Reading side chains in a minibinder for a ketosteroid isomerase-related protein

The target is a ketosteroid isomerase-related protein from Actinomycetes.

Target sequence: MSRNTETVETYLDGFRKNDHAQILSCLTDDIEWTVFGAFHLKGKEAYDAAIEGPGFVPPPRLEVVRMVEQGDTVMAELVGSVRRDTGEEMRMSMAEVFVMRDGKIAERRAWVIELKENDHR

Starting minibinder, 70 residues: SKNLSEASRQTLREIKEKNPPLNALLTYFLKKGATAEEILKKLSEAFEGDLDLIPEYADRIAAVADEWNQ

Predicted starting complex, target first:
């Protein structure tokens, strides 16, 4: 496992445990986080504020379907779920692009698609 | 969990509905005890290039922060 993919796996494991320190340790200080169609944030404080996701109960369930690396880019296909604070489960399919710098995540670009009951599985 | 006025609670509900990222950061800094001035500065920094998203709520956010820290 490369240094970059090891960092991304450690980062994802942090979300599964709702371990803010573990997640933040994987990021550069100038981290940029984009969820397309939703938000763009800069900095570890903003990142920390958004980790748990307003309206949701952490931790999410996350499964890596595949992960590929070329150069300083790591791309992951994920499936998962997270419980809303209203009680229902939100299932999702995700594509995430991680831009790495010095073995840490400098940018996270995410496409998060909610799966409805009859959607592809 | 704060004993906020109804006006401040409505401000927080509105922000949560209209701008969830703003709500997340606002709530985060409120829980850390930040002043109104610190909060507005941190929000501006976090939303680099999108400062127009915050001015509509600046006075209302300041009022919430003042109330929260009482």
């Amino acid at each position: 496992m490369s240094r970059n993919t090891e960092t991304v796996e450690t980062y994802l494991d942090g979300f599964r445990k709702n371990d803010h320190a573990q997640i933040l340790s994987c990021l550069t200080d100038d981290i940029e986080w984009t969820v397309f169609g939703a938000f763009h944030l800069k900095g570890k404080e903003a990142y920390d504020a958004a980790i748990e996701g307003p309206g949701f109960v952490p931790p999410p369930r996350l499964e890596v379907v595949r992960m590929v690396e070329q150069g300083d880019t790591v791309m992951a296909e994920l499936v998962g779920s997270v419980r809303r604070d209203t009680g229902e489960e939100m299932r999702m399919s995700m594509a995430e692009v991680f831009v790495m710098r010095d073995g840490k995540i400098a940018e996270r670009r995410a496409w998060v698609i909610e799966l409805k009951e009859n959607d592809h599985r | 969990s704060k004993n906020l006025s109804e006006a401040s609670r409505q401000t927080l509900r509105e922000i949560k509905e209209k701008n969830p990222p703003l709500n997340a950061l606002l709530t985060y800094f409120l829980k850390k005890g930040a002043t109104a001035e610190e909060i507005l500065k941190k929000l501006s920094e976090a939303f680099e290039g999108d400062l127009d998203l915050i001015p509509e709520y600046a006075d209302r956010i300041a009022a919430v922060a003042d109330e929260w820290n009482q």

Every structure and outcome here is a computed prediction, untested by experiment.

What does E48H, which trades an acidic side chain in a binder loop for histidine, do to the starting design? Glu48 has no contacts to go by, since the start has no reliable placement on the target. The calculation disfavors the mutant. It too lacks a clear position, so contacts cannot explain the result, and the start remains the baseline.

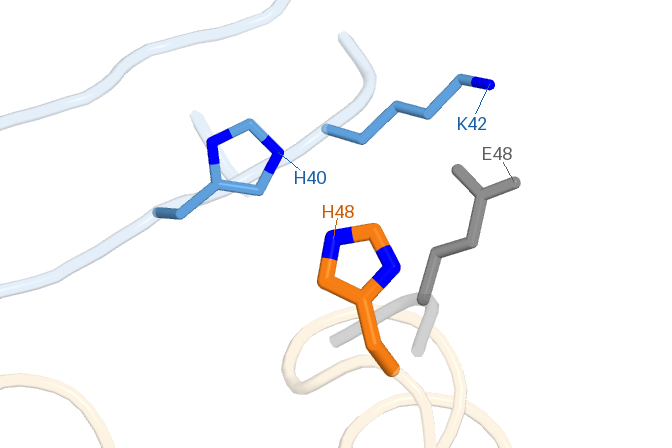
E48H near target His40 and Lys42, with the old side chain in gray, the new one in orange and target residues in blue. Dashes in these pictures mark polar contacts in a single prediction; only those that persist from model to model count as bonds in the text.

How do L25Y and L51K fare together, replacing leucines with no known partners in the binder's second and fourth helices? They are predicted to impair binding and are dropped. The binder still finds no definite site, and neither change can be blamed separately.

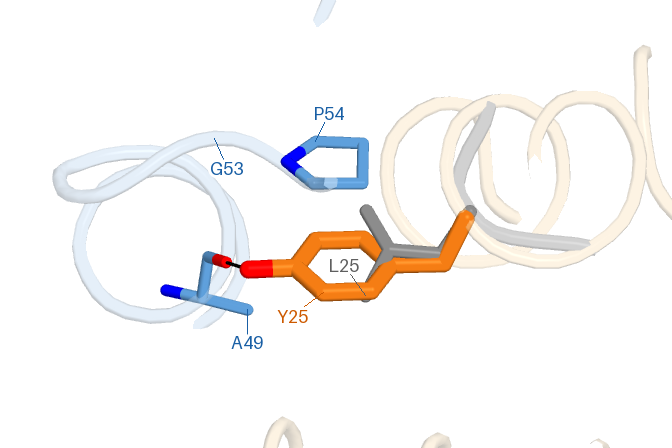
L25Y, with the old binder laid onto the new pose, near target Ala49, Gly53 and Pro54.

What about K16I, which makes a charged position in the first helix hydrophobic? Binder Lys16 likewise has no assignable contacts. The change is predicted to be harmful, and with no dependable complex to inspect, the reason is unclear.

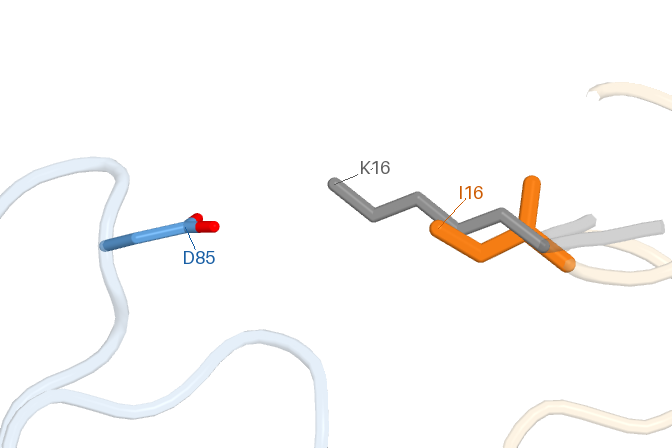
K16I, shown with target Asp85.

What follows from F29K, which swaps an aromatic ring in the second helix for a flexible, positively charged chain? Binder Phe29 has no established partner. The calculation strongly favors this mutant, which becomes the baseline. The binder now takes a defined position, with Lys29 lying against Glu45 on a target helix and forming a salt bridge to it. The gain could come from the charge pair or simply from removing the ring.

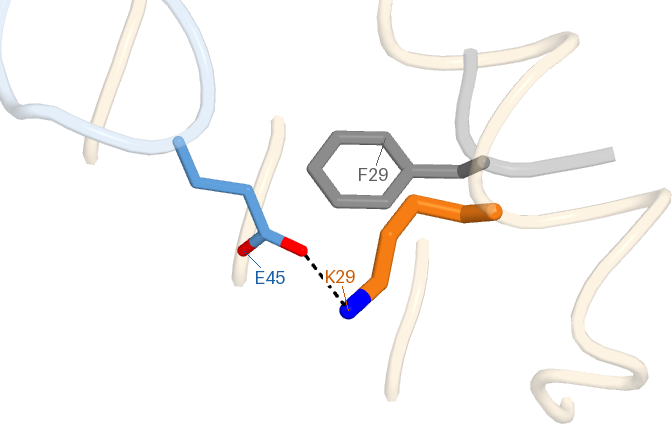
F29K beside target Glu45.

What happens when K29L replaces that lysine, the partner of target Glu45, with an uncharged side chain? The change is predicted to be harmless but no improvement, so Lys29 stays. Leu29 only grazes Glu45, and binder Leu25 loses its contact with target Ala49. The salt bridge thus seems dispensable, suggesting that the earlier gain came mainly from losing phenylalanine.

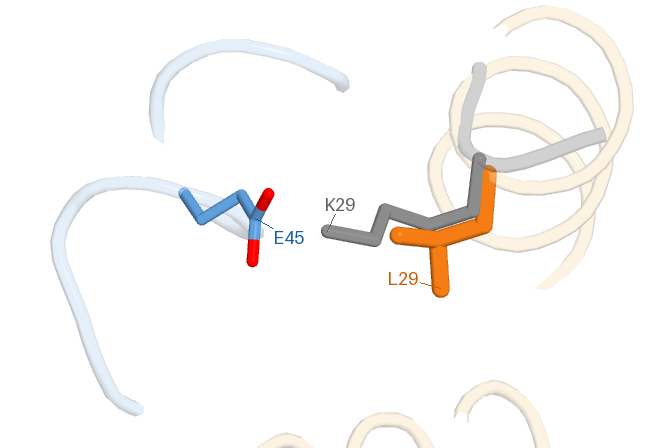
K29L beside target Glu45.

How does the baseline respond to L25K with K42M? Binder Leu25 rests on target Glu45, Ala46 and Ala49, while binder Lys42, in the third helix, forms a salt bridge to the same glutamate. The pair is predicted to be very harmful, and the binder loses its defined position. Putting a charge against the alanine methyl groups is plausibly costly, as is removing the salt bridge, but the two effects cannot be separated.

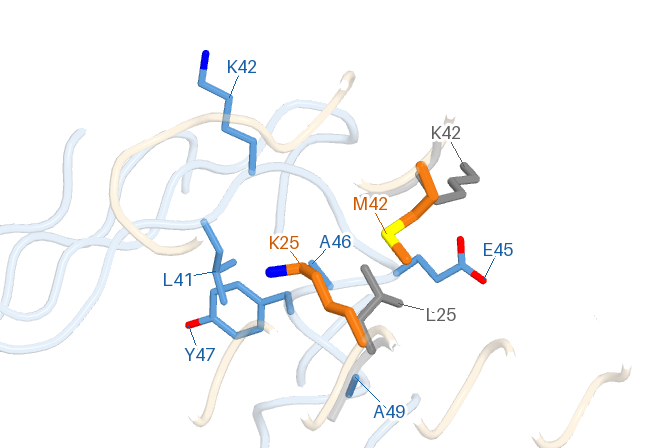
L25K and K42M, with the mutant laid onto the earlier pose, near target Glu45, Ala46 and Ala49.

What is the effect of combining A24V and F47M? Ala24, in the binder's second helix, sits against target Ala49, and the binder loop residue Phe47 lies on target Leu41 and Ala46. This mutant is heavily disfavored by the calculation. No reliable complex remains. Branched valine may crowd a close approach between helices, or flexible methionine may be a poor substitute for a flat ring.

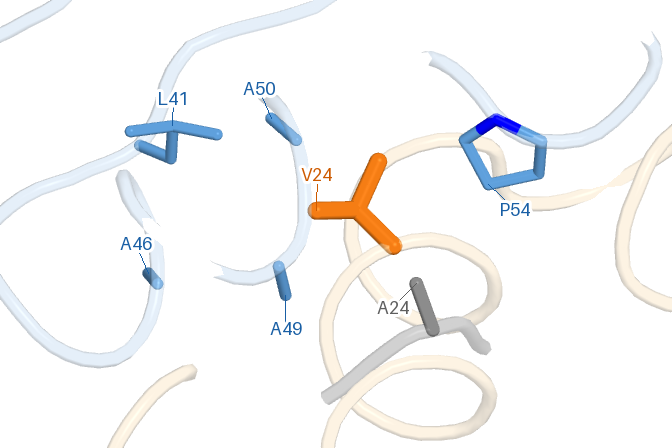
A24V among target Leu41, Ala46, Ala49, Ala50 and Pro54.

Does the side chain matter in A46E? Binder Ala46, in the third helix, makes a backbone-to-backbone hydrogen bond with Lys42 on a target strand. The change is predicted to impair binding severely, leaving the binder without a clear placement. A backbone bond needs the chains close together, and there may be little room for a long, charged group.

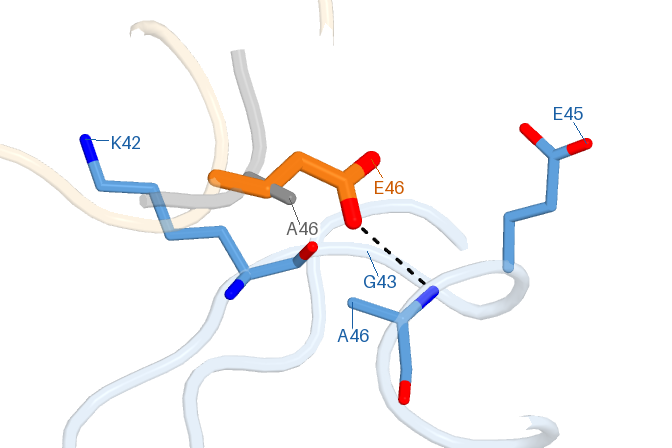
A46E near target Lys42, Gly43, Glu45 and Ala46.

What if the binder takes A24G and F47P, altering the alanine that meets target Ala49 and the ring that covers target Leu41 and Ala46? The calculation strongly disfavors the pair, and the binding position becomes uncertain. Glycine removes a methyl group and tends to loosen helices, while proline removes the aromatic surface and restricts the backbone. Either could be responsible.

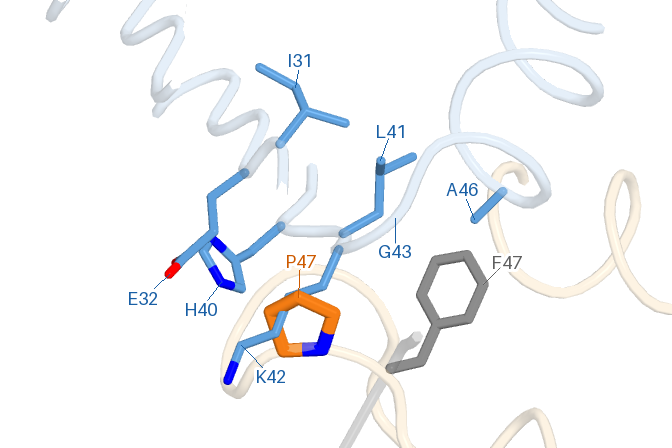
F47P, with the mutant laid onto the earlier pose, near target His40, Leu41, Lys42 and Ala46.

What comes of D50Q, at a binder loop aspartate that only brushes target His40? The predicted effect is neutral, and the baseline keeps Asp50. Gln50 does form a hydrogen bond to the backbone of His40. Such a bond may merely replace one made with water, which would leave little net gain.

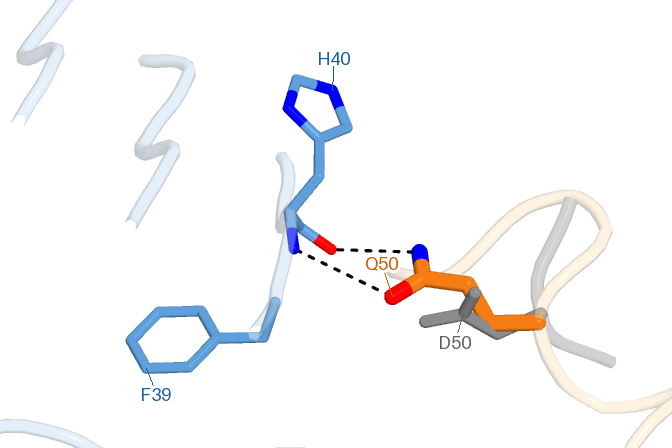
D50Q near target Phe39 and His40.

How does F47L do alone, keeping a hydrophobic side chain where binder Phe47 meets target Leu41 and Ala46? It is predicted to be very harmful, with no trustworthy placement left. Because this change is isolated, it suggests that hydrophobicity is insufficient here and that the ring's reach or flat shape matters.

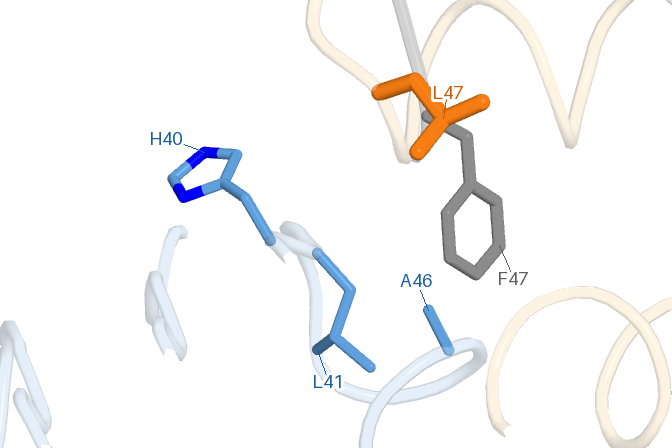
F47L near target His40, Leu41 and Ala46.

What do N19L and L25Y do as a pair? Asn19, in a binder loop, has no lasting target contact, while Leu25 lies on target Glu45, Ala46 and Ala49. The mutant is predicted to improve binding, and both changes join Lys29 in the baseline. Tyr25 covers the same residues and adds a hydrogen bond to Glu45, while Leu19 skims target Ala38 and Phe39.

Some contacts are given up. Binder Lys29 no longer packs against Glu45, though their salt bridge survives, binder Lys42 loses its salt bridge, and Phe47 leaves target Ala46. Tyrosine plausibly suits a patch of methyl groups edged by a carboxylate, but the credit cannot be divided. Its earlier appearance came with L51K and Phe29, so context may decide how a change fares.

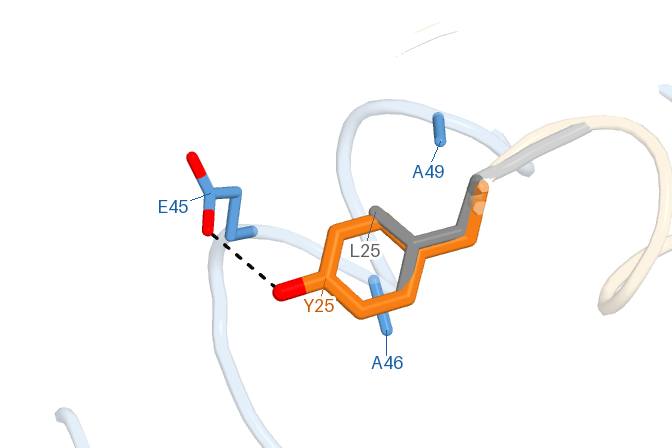
L25Y with target Glu45, Ala46 and Ala49.

With Tyr25 in place, what does K29F do, restoring the original ring where the lysine pairs with target Glu45? The calculation disfavors it by a wide margin, and the binder again lacks a settled position. Since leucine was tolerated without a salt bridge, the likelier problem is the bulk or rigidity of phenylalanine.

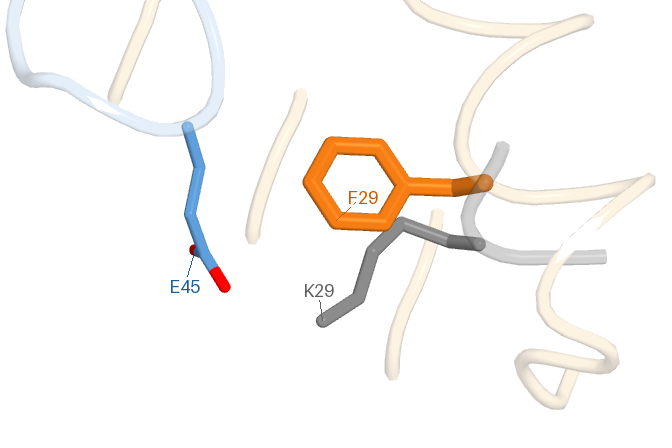
K29F beside target Glu45.

What about P21I, early in the binder's second helix, where proline rests on target Phe39? The change is predicted to be helpful and is carried forward. Ile21 keeps Phe39 and also reaches Pro54 in a target loop. Binder Tyr28 gains contact with target Ala49 and Phe47 regains target Ala46, while binder Pro20 eases off Pro54 and Glu48 off target Lys42. The branched hydrocarbon probably spans the nonpolar surface between Phe39 and Pro54 better than proline does.

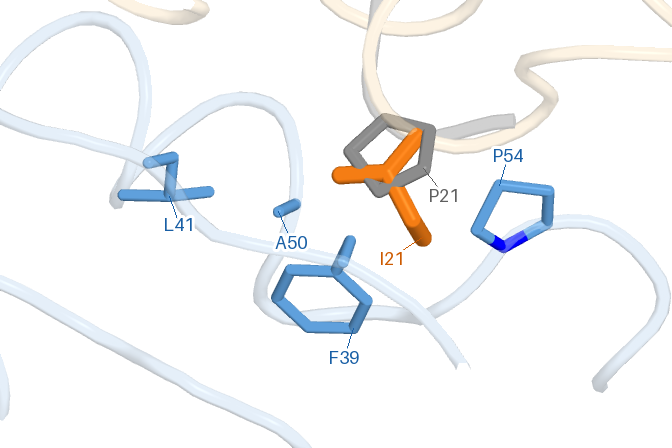
P21I among target Phe39, Leu41, Ala50 and Pro54.

How does Y28N fare, putting a small amide where a ring from the binder's second helix lies across target Glu45 and Ala49? It is predicted to impair binding greatly. Asn28 hardly reaches Ala49, and a new contact between binder Ile21 and target Ala50 does not compensate. Asparagine is probably too short and polar to cover this face of the target helix.

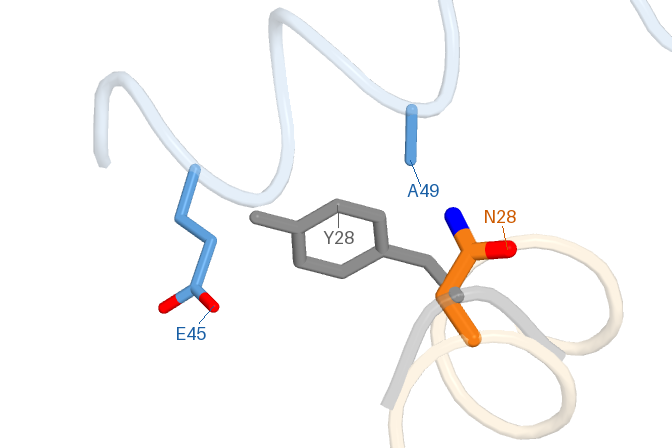
Y28N with target Glu45 and Ala49.

What results from L19N together with A46H? Binder Leu19 now has no consistent target contact, and binder Ala46 holds its backbone hydrogen bond to target Lys42. The mutant is strongly disfavored by the calculation. Yet His46 keeps that bond, adds another to the same residue's backbone and leans on target Ala46, while Asn19 brushes target Phe39. Binder Pro20 and Ile21 gain target Pro54 and Ala50, respectively, but Tyr28 loses target Ala49. The contacts do not readily explain so large a drop, and neither change is isolated.

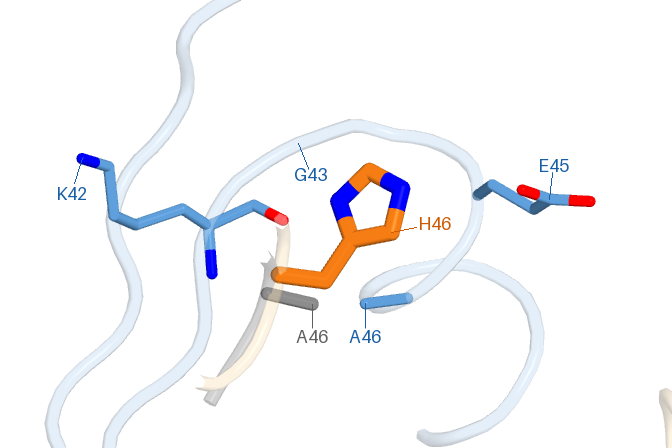
A46H near target Lys42, Gly43, Glu45 and Ala46.

What does an added hydroxyl do in F47Y, on the binder ring that contacts target Leu41 and Ala46? It is predicted to be harmful. Tyr47 keeps both partners, so the contacts offer no explanation. One possibility is that the hydroxyl is partly shielded from water without gaining a hydrogen bond.

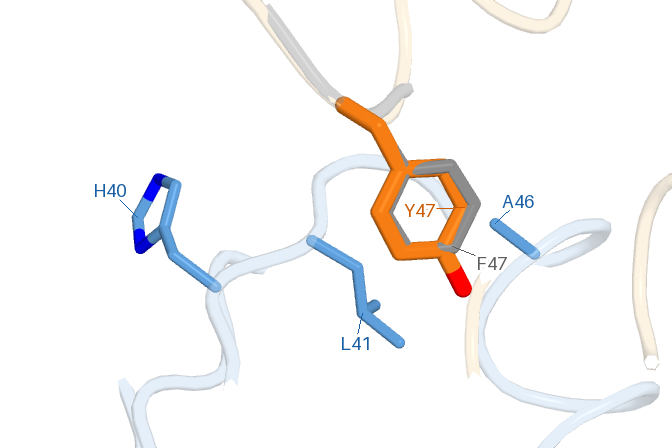
F47Y near target His40, Leu41 and Ala46.

What happens with P20Y, at the start of the binder's second helix, where proline makes only glancing contact with target Pro54? A large loss of binding is predicted, and the complex is no longer well defined. Proline often suits the first turn of a helix, so the change may disturb the local shape, or the tyrosine may simply not fit.

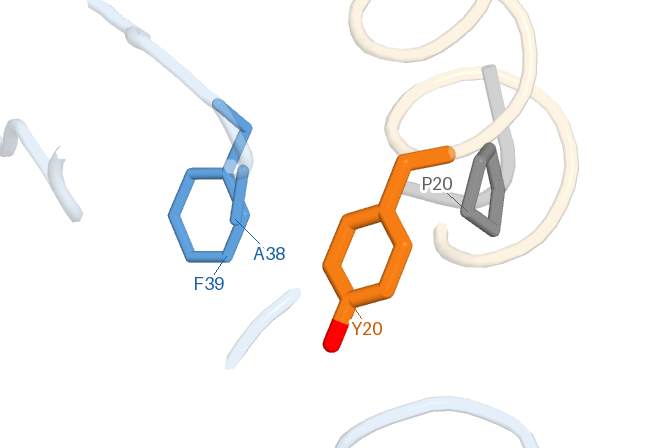
P20Y near target Ala38 and Phe39.

How does K29L behave alongside P55A? Binder Lys29 forms its salt bridge with target Glu45, and Pro55, in the binder's fourth helix, has no regular target partner. The calculation favors the pair, which enters the baseline. Leu29 scarcely meets Glu45 and Ala55 gains no steady contact, while binder Lys42 recovers its salt bridge to Glu45 and Phe47 loses target Ala46. Alanine may steady the helix better than proline, but K29L was neutral only in an earlier baseline, so the gain cannot be assigned to P55A alone.

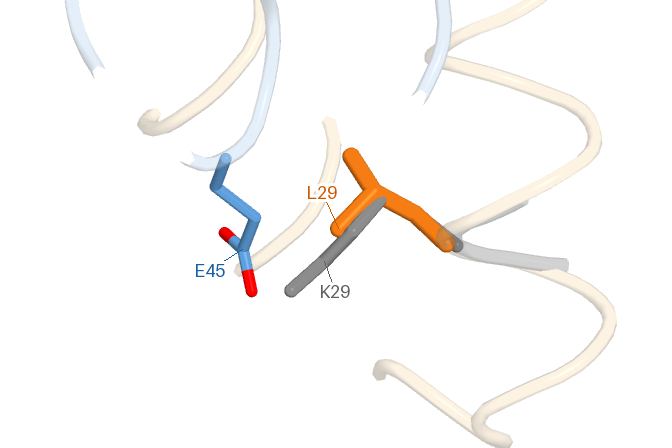
K29L, shown with target Glu45.

That mutant is the best design overall and is strongly favored over the start by the calculation. It carries N19L, P21I, L25Y, F29L and P55A, and its interface is predicted with confidence.

Final sequence: SKNLSEASRQTLREIKEKLPILNAYLTYLLKKGATAEEILKKLSEAFEGDLDLIAEYADRIAAVADEWNQ

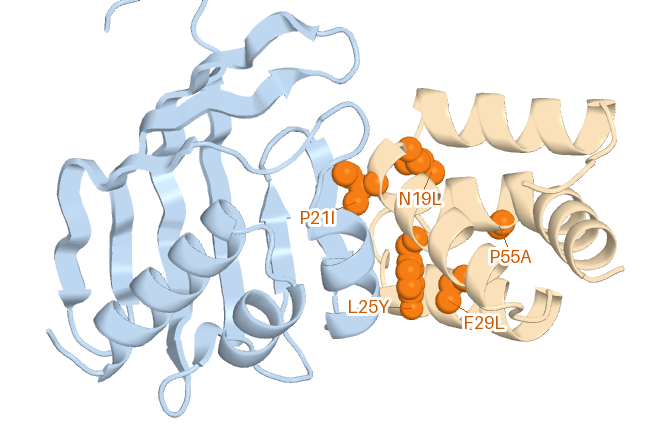
The final complex, with the target in pale blue, the binder in pale orange and side chains that differ from the start as orange spheres.

Against this target, the predictions favor a binder that covers the helix bearing Glu45, Ala46 and Ala49 with broad side chains. Binder Tyr25 and Tyr28 do this, with Tyr25 hydrogen bonding to Glu45 and binder Lys42 supplying the opposite charge. Next to that patch, they favor a branched hydrophobic residue, Ile21, across target Phe39 and Pro54, with compact Pro20 also resting on Pro54. Along the target strand, they favor phenylalanine at binder position 47 against Leu41, and alanine at binder position 46, whose backbone bonds to that of target Lys42.

At binder position 29, the predictions accept lysine or leucine and strongly disfavor phenylalanine. They also argue against tyrosine at 20, asparagine at 28, glutamate at 46, and even leucine or tyrosine at 47. Lysine at 25, methionine at 42, histidine at 46 and replacements for Ala24 are suspect too, though each appears only in paired changes. Throughout, a close fit appears to count for more in predicted binding than an extra hydrogen bond or salt bridge.